Interviewer: The target is a HicB-like antitoxin domain-containing protein from candidate-phyla bacteria.

Target sequence: MKKTGTAHKIYNYIAIFDPAEEGGFNVSFPAFPGCVTFGKTFEEAKGKAREVLGLWLEELFARRERIPMRKSRPIIDEVEVTVRTR

Starting nanobody, numbered sequentially: QVQLQESGGGLVQAGGSLRVSCAASGRTLSLYSSAWFRQAPGKEREFLAAMDPYGRTYYGDSVRGRFTISRDYAKNSVDLQLDGLRPEDTAVYYCAARLGSRGVLSLESYSYWGQGTQVTVSS

Designer: All structures and effects on binding here are computed, so they are plausible guesses rather than measurements.

Interviewer: What happens with binder Leu31 to Tyr and Gly100 to Trp?

Designer: The pair is predicted to impair binding severely. Leu31 in CDR1 rests against target Lys48 and Glu51, while Gly100 in CDR3 grazes target Gly34, Val36 and Trp56. The larger rings may not fit, but the variant cannot be placed reliably, and neither mutation can be blamed alone.

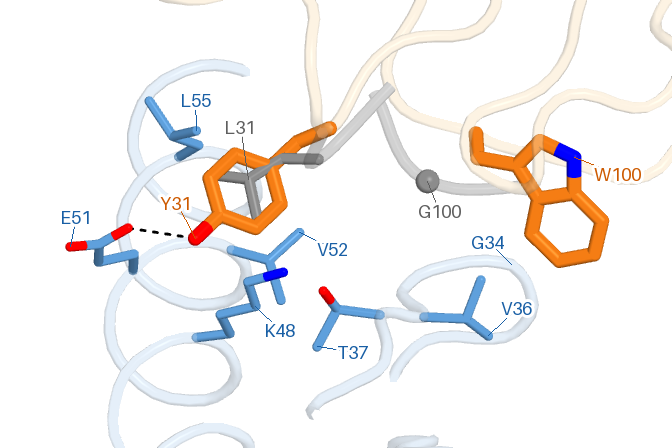
Binder Leu31 to Tyr and Gly100 to Trp, with old side chains gray, new ones orange, and target residues, including Gly34 and Lys48, blue. Dashes in these pictures mark polar contacts in a single prediction; the text goes by what most predictions agree on, which may be fewer bonds.

Interviewer: And binder Arg98 to Phe with Leu99 to Gly?

Designer: That is predicted to be very harmful. Arg98 only brushes target Trp56, but Leu99 nestles against Val52, Leu55, Trp56 and Glu59 on a target helix. No dependable pose emerges, though glycine would presumably leave that largely hydrophobic patch uncovered.

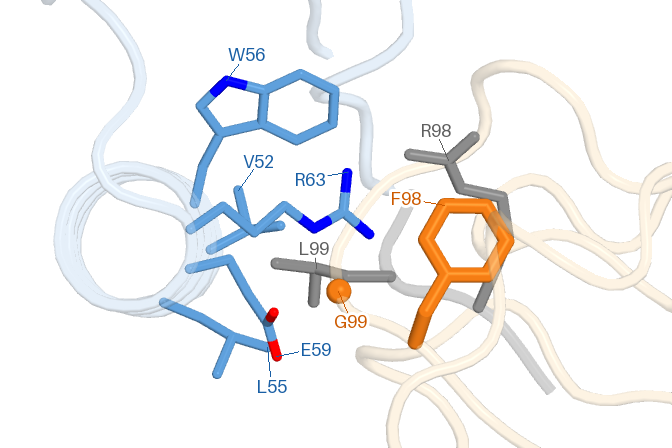
Binder Arg98 to Phe and Leu99 to Gly, with target Val52, Leu55, Trp56 and Glu59.

Interviewer: What about binder Tyr32 to Glu with Leu99 to Val?

Designer: Binding is predicted to be greatly impaired. Tyr32 lightly touches target Leu55, so this variant could put a charge by the hydrophobic patch while shortening the side chain covering it. Its new contacts are too uncertain to tell.

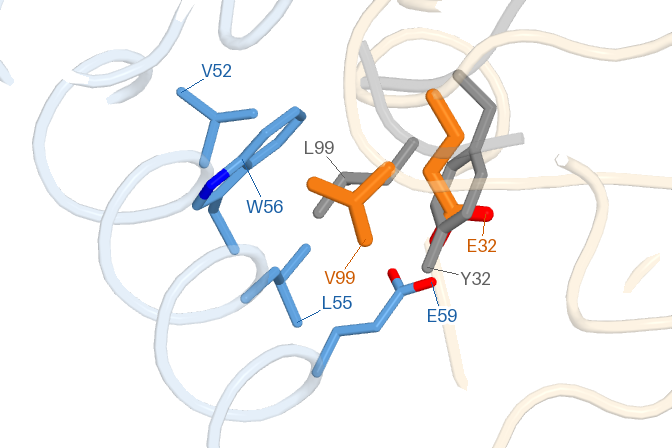
Binder Tyr32 to Glu and Leu99 to Val, with target Val52, Leu55 and Trp56.

Interviewer: How do binder Leu99 to Phe and Gly100 to Ile fare?

Designer: They are predicted to be strongly harmful. Both add bulk where CDR3 meets target Trp56. Crowding is a possible cause, although there is no trustworthy pose to show it. The starting design remains the running best.

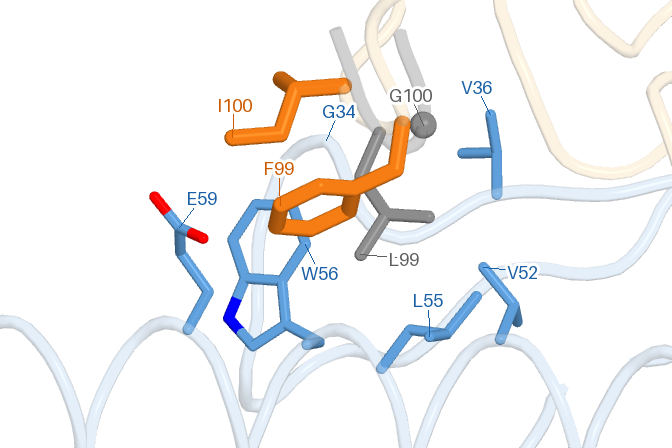
Binder Leu99 to Phe and Gly100 to Ile, with target Gly34, Val36, Leu55 and Trp56.

Interviewer: What does binder Gly55 to Arg do?

Designer: It is predicted to improve binding. This CDR2 glycine has no stable contact, whereas arginine forms a salt bridge with target Glu22 and lies against target Phe38. Its long stem and positive tip seem to suit a ring beside an acid. Binder Arg102 also gains packing against target Pro33 and Gly34. This variant becomes the running best.

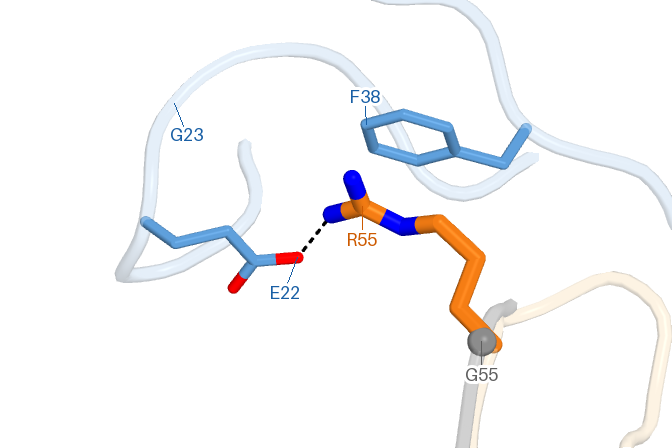
Binder Gly55 to Arg, with target Glu22, Gly23 and Phe38.

Interviewer: And binder Thr28 to Ile?

Designer: It is predicted to be harmless, with no real gain. Either side chain only skims target Glu51, so the extra hydrophobic surface probably has little to cover. Thr28 stays.

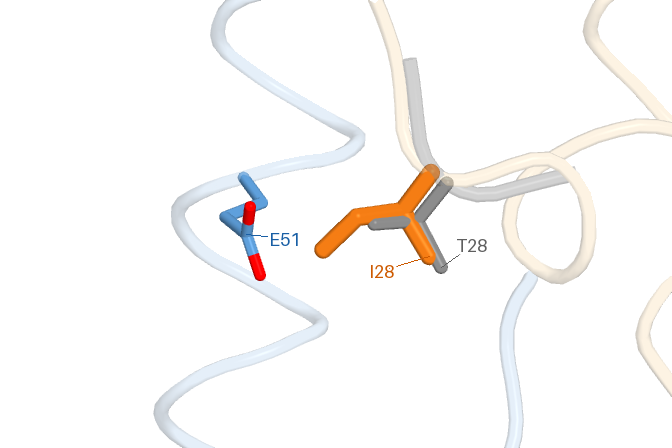
Binder Thr28 to Ile, with target Glu51.

Interviewer: What about binder Pro53 to Leu with Tyr54 to Glu?

Designer: Together they are predicted to impair binding badly. Pro53 sits on target Val36. Tyr54 covers the target's Asn26, Val27, Val36 and Thr37, and hydrogen-bonds to the Val27 backbone. The variant has no convincing placement, but losing proline's rigidity or trading a ring for a charge could unsettle CDR2.

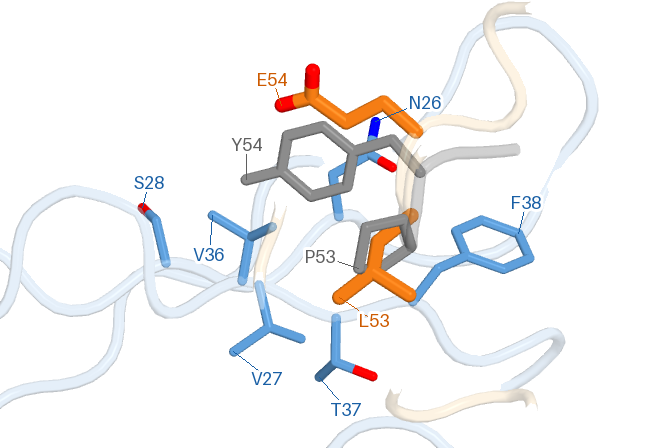
Binder Pro53 to Leu and Tyr54 to Glu, with target Asn26, Val27, Val36 and Thr37.

Interviewer: And binder Thr28 to Glu with Tyr54 to Asp?

Designer: This variant is also predicted to be very harmful. Glu28 gains a salt bridge with target Lys48, but sits near the like charge of target Glu51, which threonine merely grazes. Asp54 keeps only the contact with target Val36, giving up tyrosine's hydrogen bond and broader packing. A new salt bridge apparently cannot offset these costs.

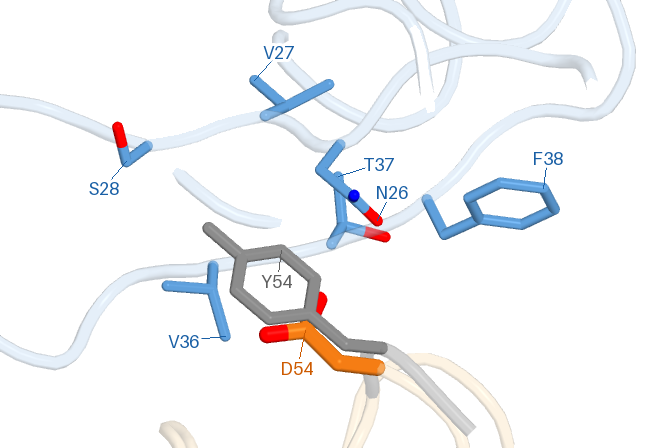
Binder Tyr54 to Asp, with target Asn26, Val27, Val36 and Thr37.

Interviewer: What comes of binder Ser30 to Arg with Arg55 to Asp?

Designer: They are predicted to impair binding sharply. Ser30 lies at the edge of target Lys48, and binder Arg55 pairs with target Glu22, so each mutation could bring like charges together. That is an inference from the old contacts, since the new pose is unreliable.

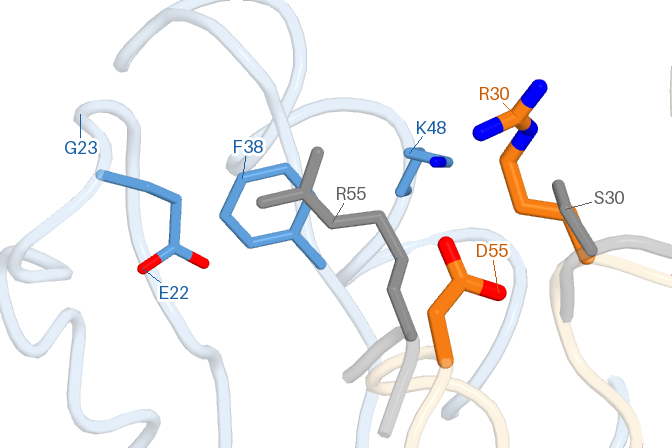
Binder Ser30 to Arg and Arg55 to Asp, with target Glu22, Phe38 and Lys48.

Interviewer: How about binder Tyr32 to His and Arg55 to His?

Designer: The pair is predicted to be harmful, though less so. His32 loses tyrosine's faint contact with target Leu55. Binder His55 still meets target Phe38 but, being shorter and mostly neutral, makes no salt bridge with target Glu22. Elsewhere, binder Arg27 loses its salt bridge with target Glu58, and binder Arg102 its packing against target Pro33 and Gly34. The running best still carries only Gly55 to Arg.

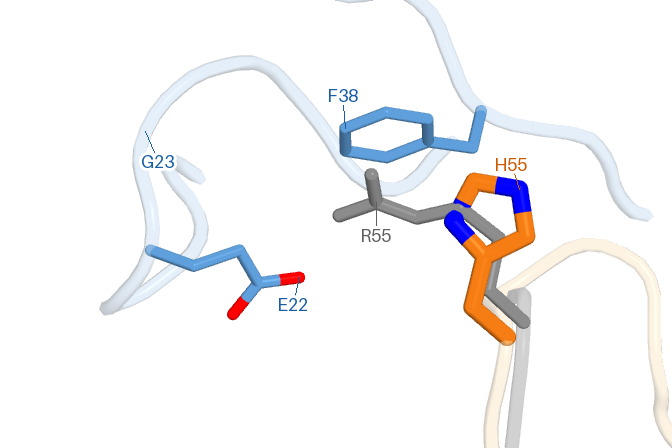
Binder Arg55 to His, with target Glu22, Gly23 and Phe38.

Interviewer: And binder Arg27 to Tyr with Pro53 to Phe?

Designer: That is predicted to be highly harmful. Arg27 leans on target Leu55 and pairs with target Glu58, using a charge that tyrosine lacks. Phenylalanine may also be too large for proline's place on target Val36. Without a credible pose, the cause stays open.

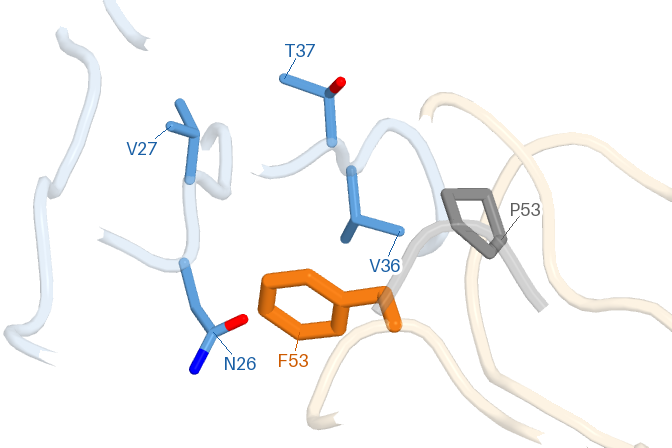
Binder Pro53 to Phe, with target Asn26, Val27, Val36 and Thr37.

Interviewer: What happens with binder Ser30 to Asp and Ser101 to Asp?

Designer: They are predicted to be helpful. Asp30 turns a glancing contact with target Lys48 into a salt bridge. Asp101 retains serine's backbone-to-backbone hydrogen bond with target Gly34 and adds packing against target Val36, although binder Leu99 loses its contact with target Val52. Charge pairing is a plausible reason, but neither mutation is isolated. Both join the running best.

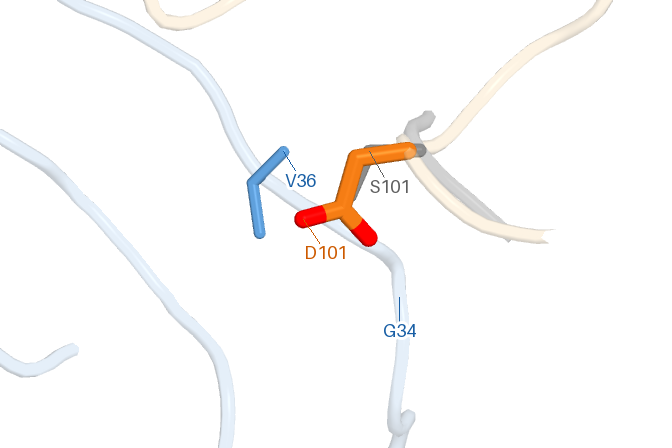
Binder Ser101 to Asp, with target Gly34 and Val36.

Interviewer: And binder Asp101 to Leu?

Designer: It is predicted to be harmless, leaving binding about the same. Leucine keeps the backbone bond to target Gly34 and the contact with target Val36, suggesting that charge matters little here. Binder Leu99 regains target Val52, while binder Arg27 loses its salt bridge, and binder Tyr32 and Arg102 stop resting on target Leu55 and Gly34, respectively. Asp101 stays.

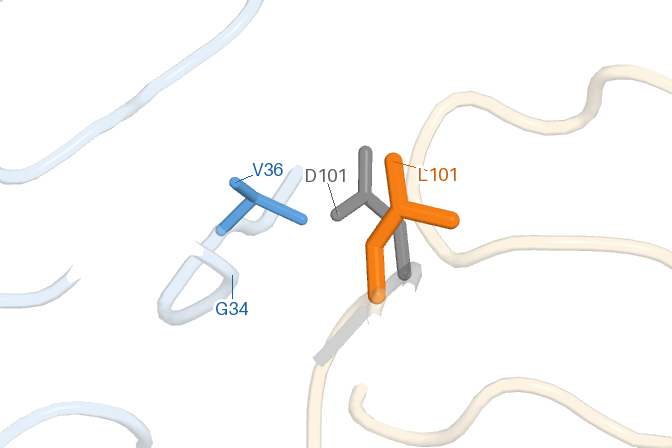
Binder Asp101 to Leu, with target Gly34 and Val36.

Interviewer: What about binder Tyr54 to Leu with Gly100 to Asp?

Designer: This variant is predicted to improve binding. Leu54 gives up the hydrogen bond to target Val27 but still covers target Asn26, Val36 and Thr37. Set beside the acidic replacements, that suggests uncharged packing matters more than the bond. Asp100 settles against target Gly34 and Trp56, which glycine hardly reaches.

Binder Arg55 and Asp101 also gain packing against target Glu22 and Gly34, respectively, and binder Arg102 gains a hydrogen bond to the backbone of target Pro33. The credit cannot be divided, and both mutations enter the running best.

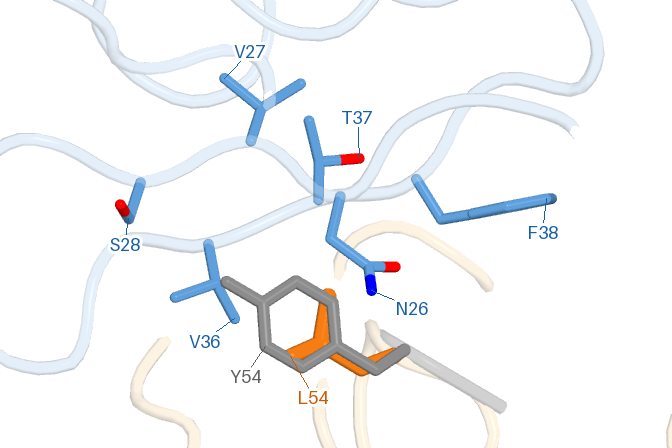
Binder Tyr54 to Leu, with target Asn26, Val27, Val36 and Thr37.

Interviewer: What does binder Leu99 to Val do on its own?

Designer: It is predicted to impair binding greatly. Valine still meets target Leu55, Trp56 and Glu59 but misses Val52, which leucine reaches in the running best. Binder Leu31 picks up target Leu55. Leucine's length and shape probably fit this helix better, though the missing contact cannot explain everything, because it also disappears in an earlier, favorable variant.

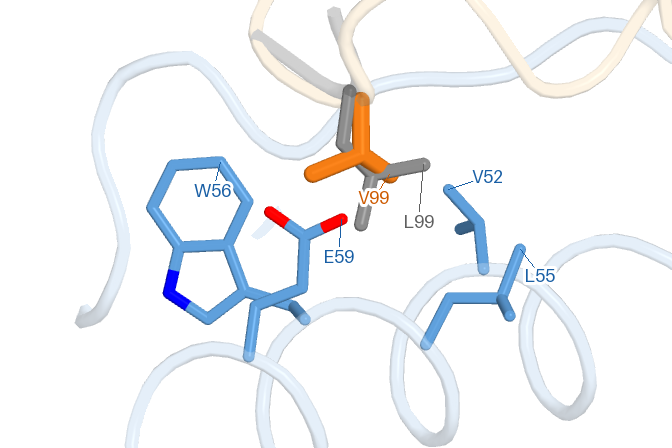
Binder Leu99 to Val, with target Val52, Leu55, Trp56 and Glu59.

Interviewer: And binder Leu31 to Arg with Arg102 to Trp?

Designer: They are predicted to be severely harmful. Leu31 lies against target Lys48, Glu51 and Val52, where arginine would add a charge near the lysine. Arg102 contacts target Pro33 and Gly34, with a hydrogen bond that a stiff ring may not reproduce. The variant's placement is too uncertain to check either idea, and neither mutation is kept.

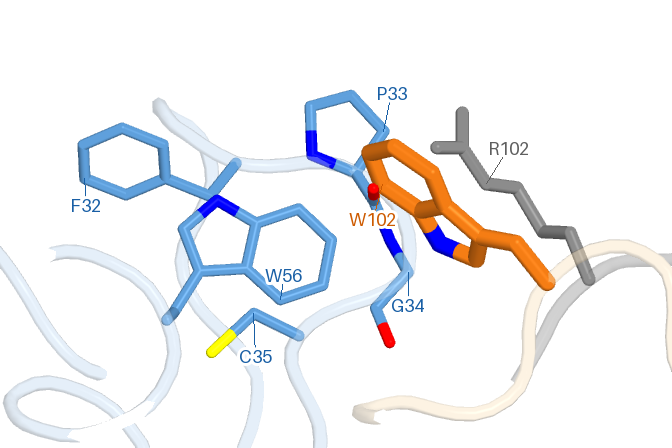
Binder Arg102 to Trp, laid onto the earlier design's pose, with target Pro33, Gly34 and Trp56.

Interviewer: Which design is best overall?

Designer: The binder carrying Ser30 to Asp, Tyr54 to Leu, Gly55 to Arg, Gly100 to Asp and Ser101 to Asp. Together these are predicted to improve binding greatly over the start, with a confidently modelled interface.

Final sequence: QVQLQESGGGLVQAGGSLRVSCAASGRTLDLYSSAWFRQAPGKEREFLAAMDPLRRTYYGDSVRGRFTISRDYAKNSVDLQLDGLRPEDTAVYYCAARLDDRGVLSLESYSYWGQGTQVTVSS

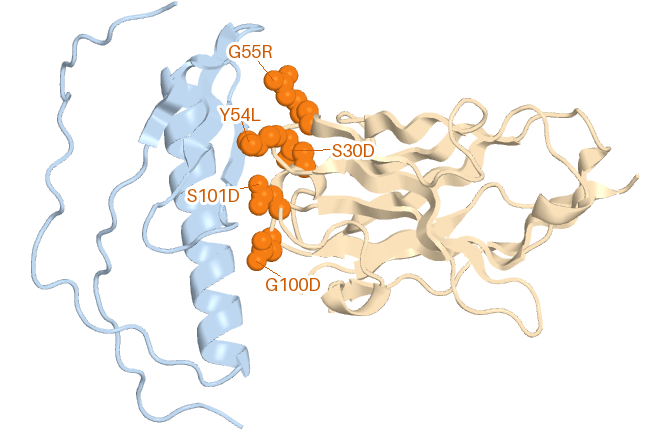
The final complex, with the target pale blue, the binder pale orange, and side chains that differ from the start as orange spheres.

Interviewer: What does this target want from a binder?

Designer: The predictions favor well-fitted nonpolar side chains: binder Leu99 and Leu31 on the target helix around Val52, and binder Pro53 and Leu54 on the strands around target Val36. The case for Leu99 is clearest, since even valine is predicted to be very harmful.

They also favor complementary charges, with binder Arg55 at target Glu22, binder Asp30 at target Lys48, and binder Arg27 at target Glu58. In CDR3, Asp100 fits against target Gly34 and Trp56, position 101 bonds through its backbone and accepts aspartate or leucine, and Arg102 and Tyr112 hydrogen-bond to target Pro33 and Glu59, respectively.

They disfavor acids at binder positions 54 and 55, histidine at 55, and bulky replacements at 31, 53, 99, 100 and 102, although those warnings come from paired mutations and are less certain for any single position.